# Side-chain substitutions in a nanobody designed against an ACT domain protein

Target, an ACT domain-containing protein from the PVC group: MGSTLFFLYEDRPGVIGAIGRLLADAHINIEDMRNPHDRETNRSLAILKVNQQVSTEVMERIRTEITARAAFYIKF

Starting nanobody: QVQLVESGGGLVQPGGSLRLSCAASGFTFSSDLINWYRQVPGQGLEWVTSIFESSLIAYADSVKGRFTVSRDNPKSTVSLQMNSLKPEDTGVYYCMANTETPRFENHWGQGTQVTVSS

Predicted complex (target, then binder):
């Protein structure tokens, strides 16, 4: 009953906060999160399990706001 | 077009090991997110692991320390080494690619059966 979101981004302050704010604006709760980081490239991958399906529009809004290098969405 | 084919499943006793492979074609492998999921009988799909490039890796808590994912970009393959297998690891294992072009698409393989039983 939920989905998993992935965002690849240049690691910097404020990214996780922006993701959280945009999901909250869409009334979406984050149930679990993993955030591996690659020091060599200074890139991070945010992996978020959320409690509902997320629209393409919300995904694009987040991708644009955080300037993600890639965004992925798993729909169940 | 994107295609994924899993292999390496089988029957194994508890405590044993298996190595699954996922062969990909039809896309630039190094720029996509590759995932392993498993279908446990009577339940939905369970996330197992995700790998982006060679270094951004995450595992489900239930497999951490026992399973290792790796990728070989020149061969367009991802491998899942499964050690210390338990009966609860039984299921159909799928690899799945998330692509940027086209965006937000999921491309699933056909799955390979893993059965852990004495």
């Amino acid at each position: 009953m939920g989905s998993t979101l992935f965002f690849l981004y240049e690691d910097r302050p404020g990214v996780i906060g922006a993701i959280g704010r945009l999901l909250a604006d869409a009334h979406i709760n984050i149930e679990d999160m993993r955030n591996p980081h690659d020091r060599e490239t200074n890139r991070s991958l945010a992996i978020l399990k959320v409690n509902q399906q997320v629209s393409t529009e919300v995904m694009e809004r987040i991708r644009t706001e955080i300037t993600a290098r890639a965004a992925f969405y798993i729909k169940f | 077009q994107v295609q994924l084919v899993e292999s390496g499943g089988g029957l194994v006793q508890p405590g044993g090991s298996l190595r699954l492979s996922c062969a990909a074609s039809g896309f630039t492998f190094s720029s996509d997110l590759i995932n392993w999921y498993r279908q446990v009988p009577g339940q939905g799909l369970e996330w197992v692991t995700s790998i982006f490039e060679s270094s951004l890796i995450a595992y489900a808590d239930s497999v951490k320390g026992r399973f290792t994912v790796s990728r070989d970009n020149p061969k367009s393959t991802v491998s899942l080494q499964m050690n210390s297998l338990k009966p609860e690891d039984t299921g159909v294992y799928y690899c799945m690619a998330n692509t940027e072009t086209p965006r937000f698409e999921n491309h699933w393989g056909q799955g390979t059966q893993v059965t852990v039983s004495s």

The site lay across the target's strands, where F6, L8, F72 and I74 offered a hydrophobic patch, with R34, D38, R43 and R63 among the charged residues around it. Numbering is sequential along each chain and follows no antibody scheme. All structures and binding effects were computed, not measured, and may be mistaken. Each mutant was compared with its parent, the best design up to that point.

## The hydrophobic patch and the CDR2 loop

The first mutant combined N to L at position 35 with N to M at position 106. N35 had grazed target F6 and I74, and N106 had hydrogen-bonded to the backbone of target Y73. The mutant was predicted to underperform the parent. L35 packed against target F6 and I74, and M106 against F72 and I74, but binder E100 lost its hold on target A70 to F72, which may have outweighed the added packing.

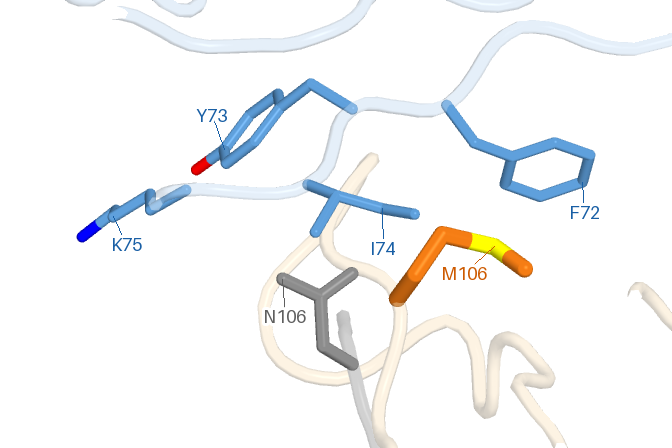
Position 106, with the old N in gray and the new M in orange, beside target F72, Y73, I74 and K75 in blue. Dashes in these pictures mark polar contacts in a single prediction; the discussion ignores those that don't recur across predictions.

Next came F to L at position 52 and L to W at position 56. F52 had rested on target L8 and F72, and L56 on target P36, H37, D38 and L45. Bearing these substitutions, the binder was expected to bind less strongly. L52 kept both partners and W56 reached further, to target L8, R43 and S44. However, the salt bridge from binder E53 to target R43 disappeared, perhaps displaced by the bulky indole.

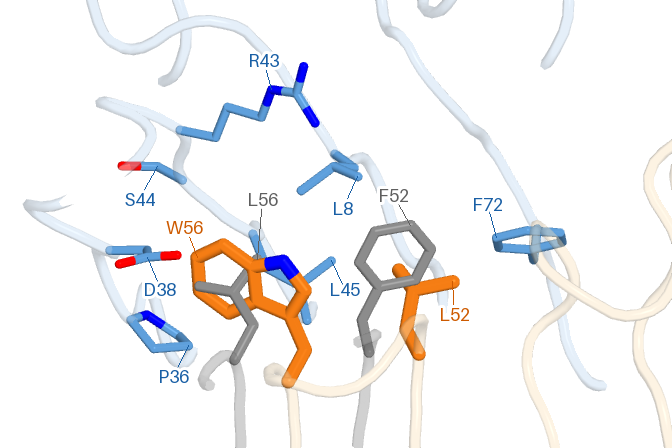
L to W at 56 and F to L at 52, with target L8, R43, L45 and F72.

N to E at position 35 was paired with L to I at position 56, altering a light contact with target F6 and I74 and the packing on target P36 to D38. The predicted outcome was a large loss of affinity. No reliable pose emerged. A carboxylate beside the hydrophobic patch could be costly, as could a β-branched side chain at 56.

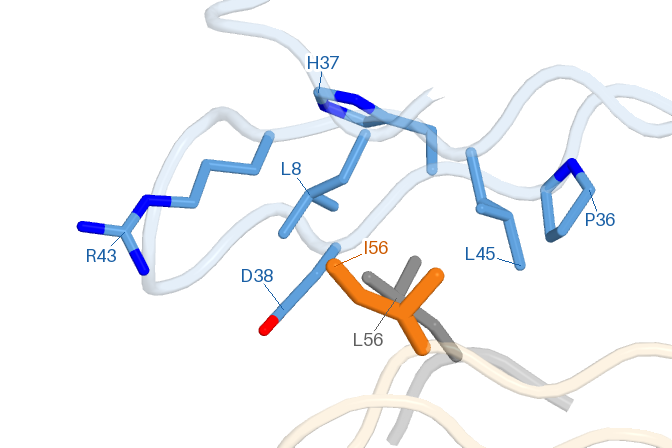
L to I at 56, with target P36, H37, D38 and L45.

L to K at position 56 was then combined with N to V at position 98, where the asparagine had lain against target F72. In the model, this mutant fell short of the parent. The pose shifted, and although V98 still met target F72, K56 retained only target D38. Lysine apparently could not replace the broader packing of leucine, despite the neighbouring acid.

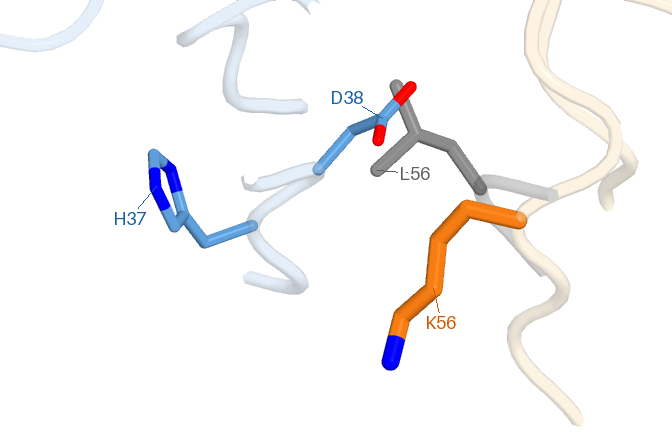
L to K at 56, with target H37 and D38 and the old binder superposed on the new pose.

## CDR3 and the charged rim

R to N at position 103 was made alone. R103 had formed a salt bridge with target E60 while pressing against the like-charged target R63. With this substitution, the binder was predicted to bind more strongly, and it became the parent. N103 made no lasting contact, but binder T101 gained a backbone hydrogen bond to target A71, and N98 reached target I74. Relieving the repulsion and letting the loop resettle was probably worth more than the salt bridge.

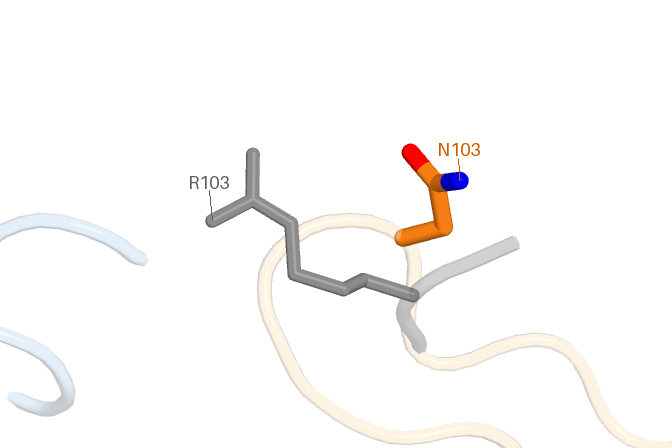
R to N at 103, with the old binder superposed on the new pose and no target residue near enough to show.

The following mutant carried Y to P at position 59 and E to Q at position 100. The Y59 backbone had hydrogen-bonded to target R34, and E100 had packed against target A70 and F72. Computed affinity dropped sharply. Q100 preserved that packing, but P59 lost the bond, and binder S55 and L56 let go of target D38. Proline may have distorted CDR2, although the lost charge at 100 could also have mattered.

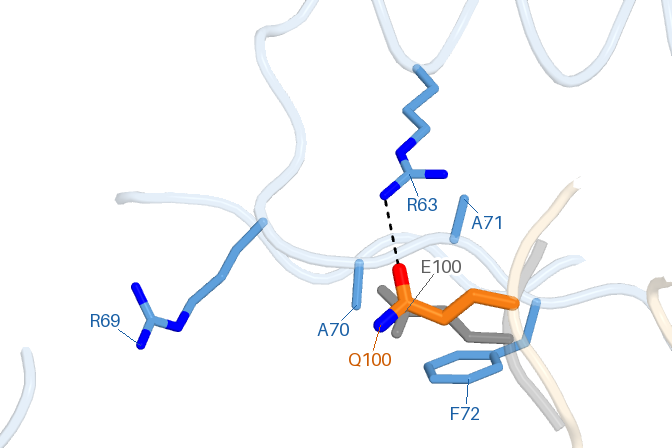
E to Q at 100, with target R63, A70, A71 and F72.

S to N at position 55 accompanied Y to Q at position 59. The serine had hydrogen-bonded to target D38, and the tyrosine backbone to target R34. This binder was predicted to trail the parent. Q59 kept the backbone bond, which evidently did not require tyrosine. N55 touched target D38 without bonding to it, possibly being too large to fit well, and the bond from binder T101 to target A71 was lost.

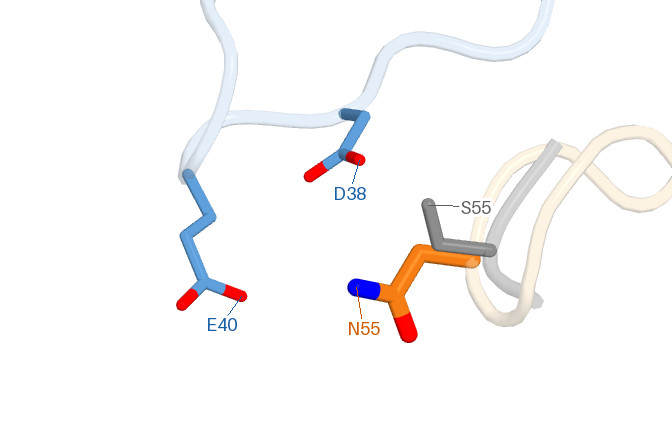
S to N at 55, near target D38 and E40.

L to H at position 56 and M to K at position 96 replaced residues that had packed against target P36 to D38 and L45, and against target I74, respectively. So substituted, the binder was expected to bind far less strongly. The pose moved, H56 hydrogen-bonded to the backbone of target H37, and K96 only brushed target F72 and I74. Binder Y37 and L45 also left target F76. Both sites probably suited nonpolar side chains better.

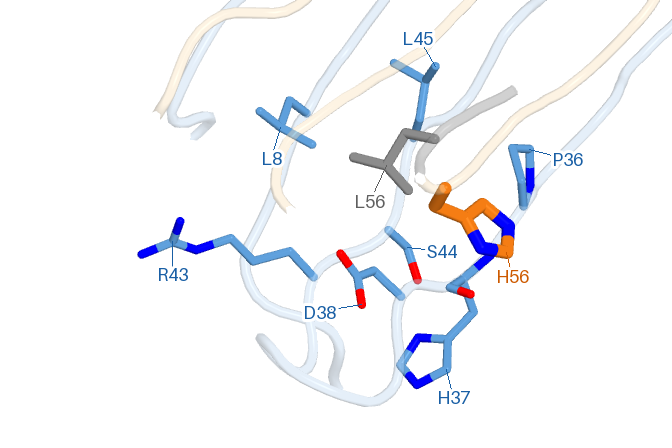
L to H at 56, with target P36, H37, D38 and L45.

## The surroundings of target F72

F to L at position 52 returned, now with P to E at position 102. F52 had contacted target L8 and F72, whereas P102 had no stable partner. The prediction was a gain of affinity, and both substitutions were carried forward. L52 added target L45 to its contacts, while E102 stayed clear of the target. Leucine may have fitted the patch better, or removing proline may have relaxed CDR3; neither was tested alone.

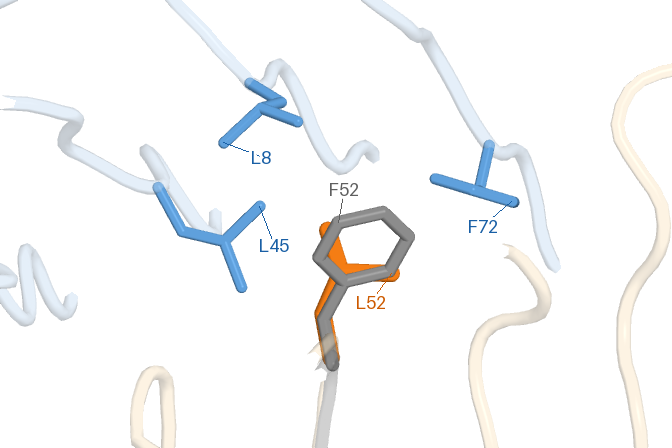
F to L at 52, with target L8, L45 and F72.

N to F at position 98 was coupled with N to R at position 106. N98 had touched target F72 and I74 and hydrogen-bonded to the Y73 backbone, while N106 had skimmed target Y73 to K75. The modelled mutant underperformed the parent. F98 reached target F6 and R106 bonded to the Y73 backbone, but binder S50 lost target F6, and L52 lost target L45 and F72. The new ring may have crowded its neighbours.

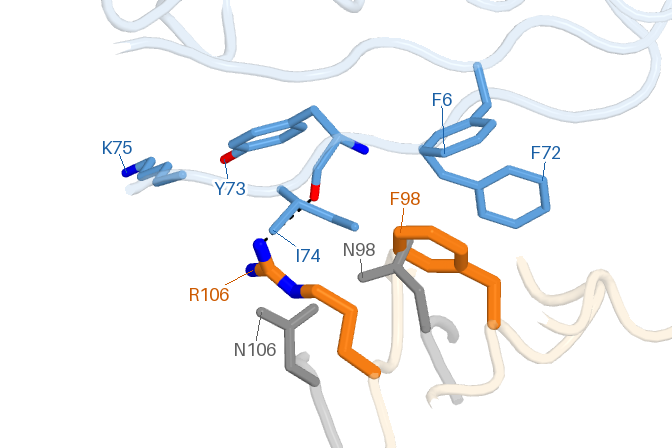
N to F at 98 and N to R at 106, with target F6 and F72 to K75.

S to W at position 31 was joined by S to L at position 55. S31 had only just reached target F72, and S55 had hydrogen-bonded to target D38. Bearing both, the binder was predicted to bind much more weakly. No dependable pose was obtained, so the cause was uncertain, but either larger side chain might have lacked room.

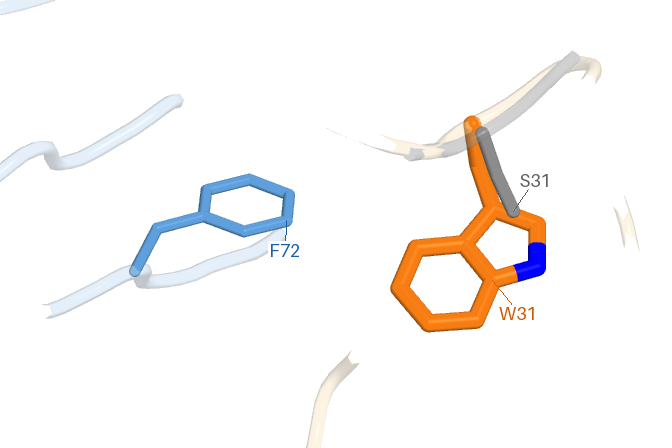
S to W at 31 near target F72, with the mutant superposed on the earlier pose.

N to F at position 98 was then examined alone, again removing the asparagine that had contacted target F72, Y73 and I74. The computed result was a loss of affinity. F98 packed against all three and target F6, but gave up the hydrogen bond to the Y73 backbone. Binder S50 again lost target F6, and L52 lost target F72. The ring therefore seemed to gain its contacts at the expense of existing ones.

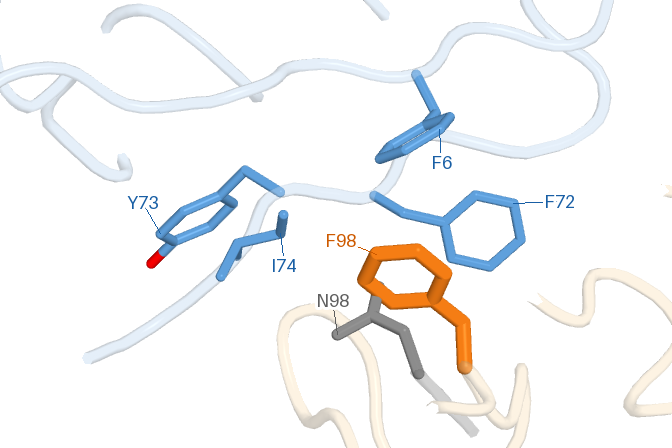
N to F at 98, with target F6, F72, Y73 and I74.

Another mutant combined N to L at position 35 with L to Q at position 52. N35 had lain at the fringe of target F6 and I74, and L52 against target L8, L45 and F72. It was predicted to fall below the parent. In a shifted pose, L35 met target F6 and F72, but Q52 kept only target L8. A polar amide was probably a poor match for this hydrophobic surface.

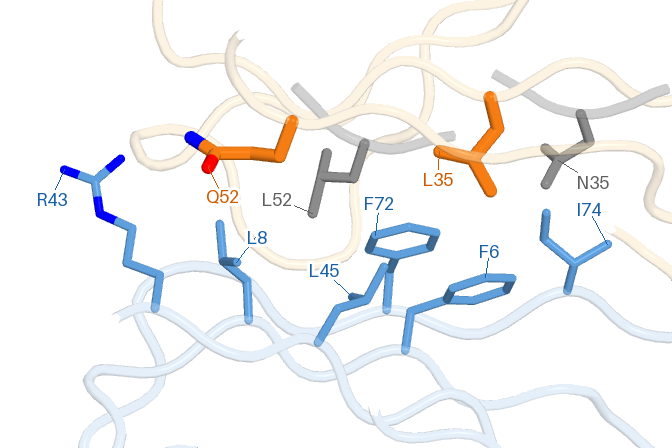
L to Q at 52 and N to L at 35, with target F6, L8, L45 and F72.

## The margins of the CDR loops

I to M at position 34 changed a CDR1 residue with no persistent target contact. With this substitution, the binder was expected to bind less strongly. M34 made no such contact either, so the interface offered no explanation; an effect on the nanobody's internal packing was possible.

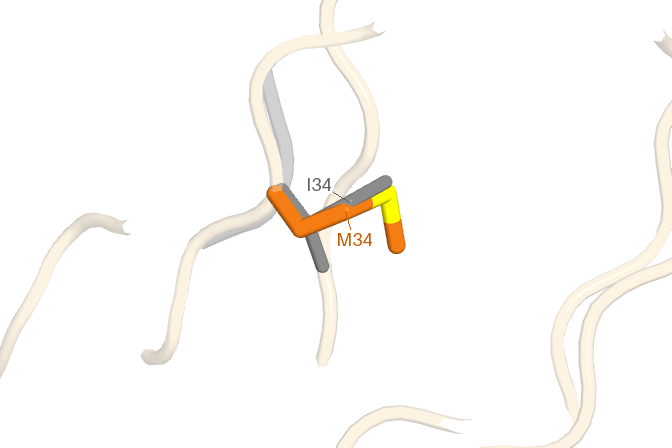
I to M at 34, with no target residue near enough to show.

S to A at position 55 was made together with E to I at position 105. S55 had hydrogen-bonded to target D38, and E105 had no regular partner. Predicted affinity rose, and this mutant became the parent. A55 rested against target D38, I105 stayed off the target, and binder N106 gained a hydrogen bond to the backbone of target K75. The serine's bond thus appeared dispensable, although the gain could have come from either substitution.

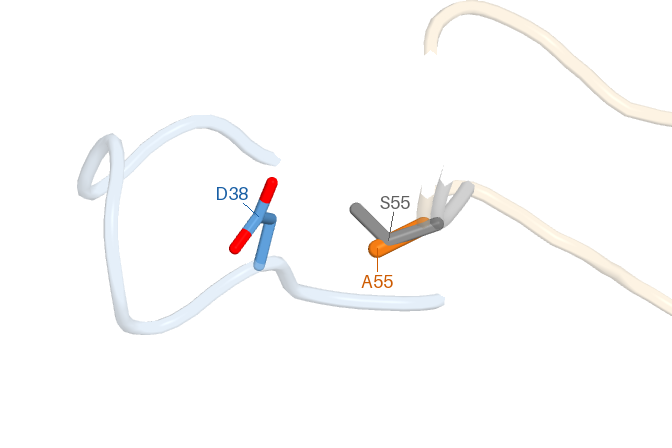
S to A at 55, beside target D38.

N to F at position 98 was also paired with E to V at position 100. In this parent, N98 had touched target I74, while E100 had formed a salt bridge with target R63, bonded to the A71 backbone and packed against A70 and F72. The mutant was predicted to underperform the parent by a wide margin. F98 again spread over the patch as binder S50 and L52 lost contacts, and V100 scarcely reached target A70 and F72. Losing the glutamate's polar bonds probably deepened the penalty seen with F98 alone.

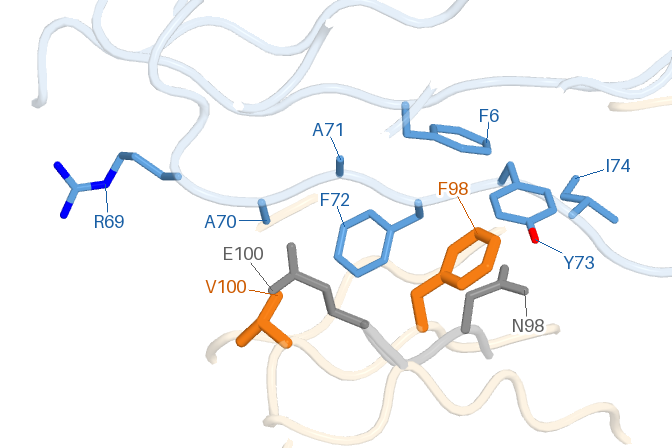
N to F at 98 and E to V at 100, with target F6 and A70 to I74.

## The assembled interface

The best design carried L52, A55, E102, N103 and I105. It was predicted to bind far better than the starting nanobody, with a confidently modelled interface.

Final sequence: QVQLVESGGGLVQPGGSLRLSCAASGFTFSSDLINWYRQVPGQGLEWVTSILESALIAYADSVKGRFTVSRDNPKSTVSLQMNSLKPEDTGVYYCMANTETENFINHWGQGTQVTVSS

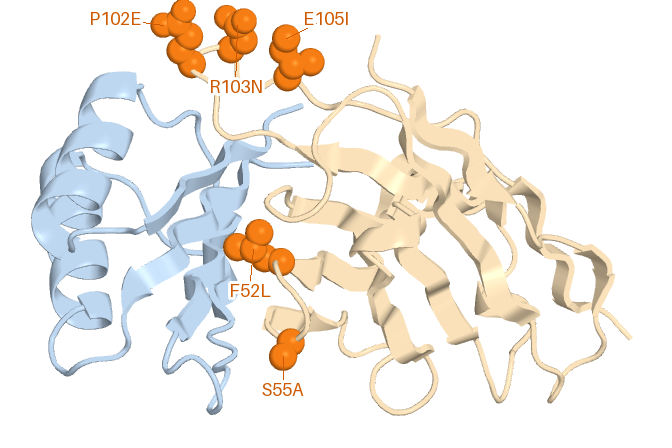
The whole final complex, with the target pale blue, the binder pale orange and side chains that differ from the start as orange spheres.

## What the target asks of a binder

The predictions favored moderately sized nonpolar side chains over the target's hydrophobic surface: binder L33 on F6, F72 and I74, L52 on L8, L45 and F72, and M96 on I74. Binder Y37 and W108 covered target F76. Every mutant that replaced binder L56 fared worse, although each carried a second substitution.

At the rim, the favored design placed binder acids against target arginines: E53 with R43, D61 with R34, and E100 with R63. It also kept a small residue at 55 beside target D38, and hydrogen bonds from the backbone of binder 59 to target R34 and from N106 to the backbone of target K75.

The clearest things to avoid were arginine at 103, next to target R63, and phenylalanine at 98, where asparagine did better. Paired substitutions argued more tentatively against proline at 59, bulk at 31 or 55, leucine or glutamate at 35, and polar or charged residues at 52 or 96. Added contacts did not improve predicted binding when they cost those already in place.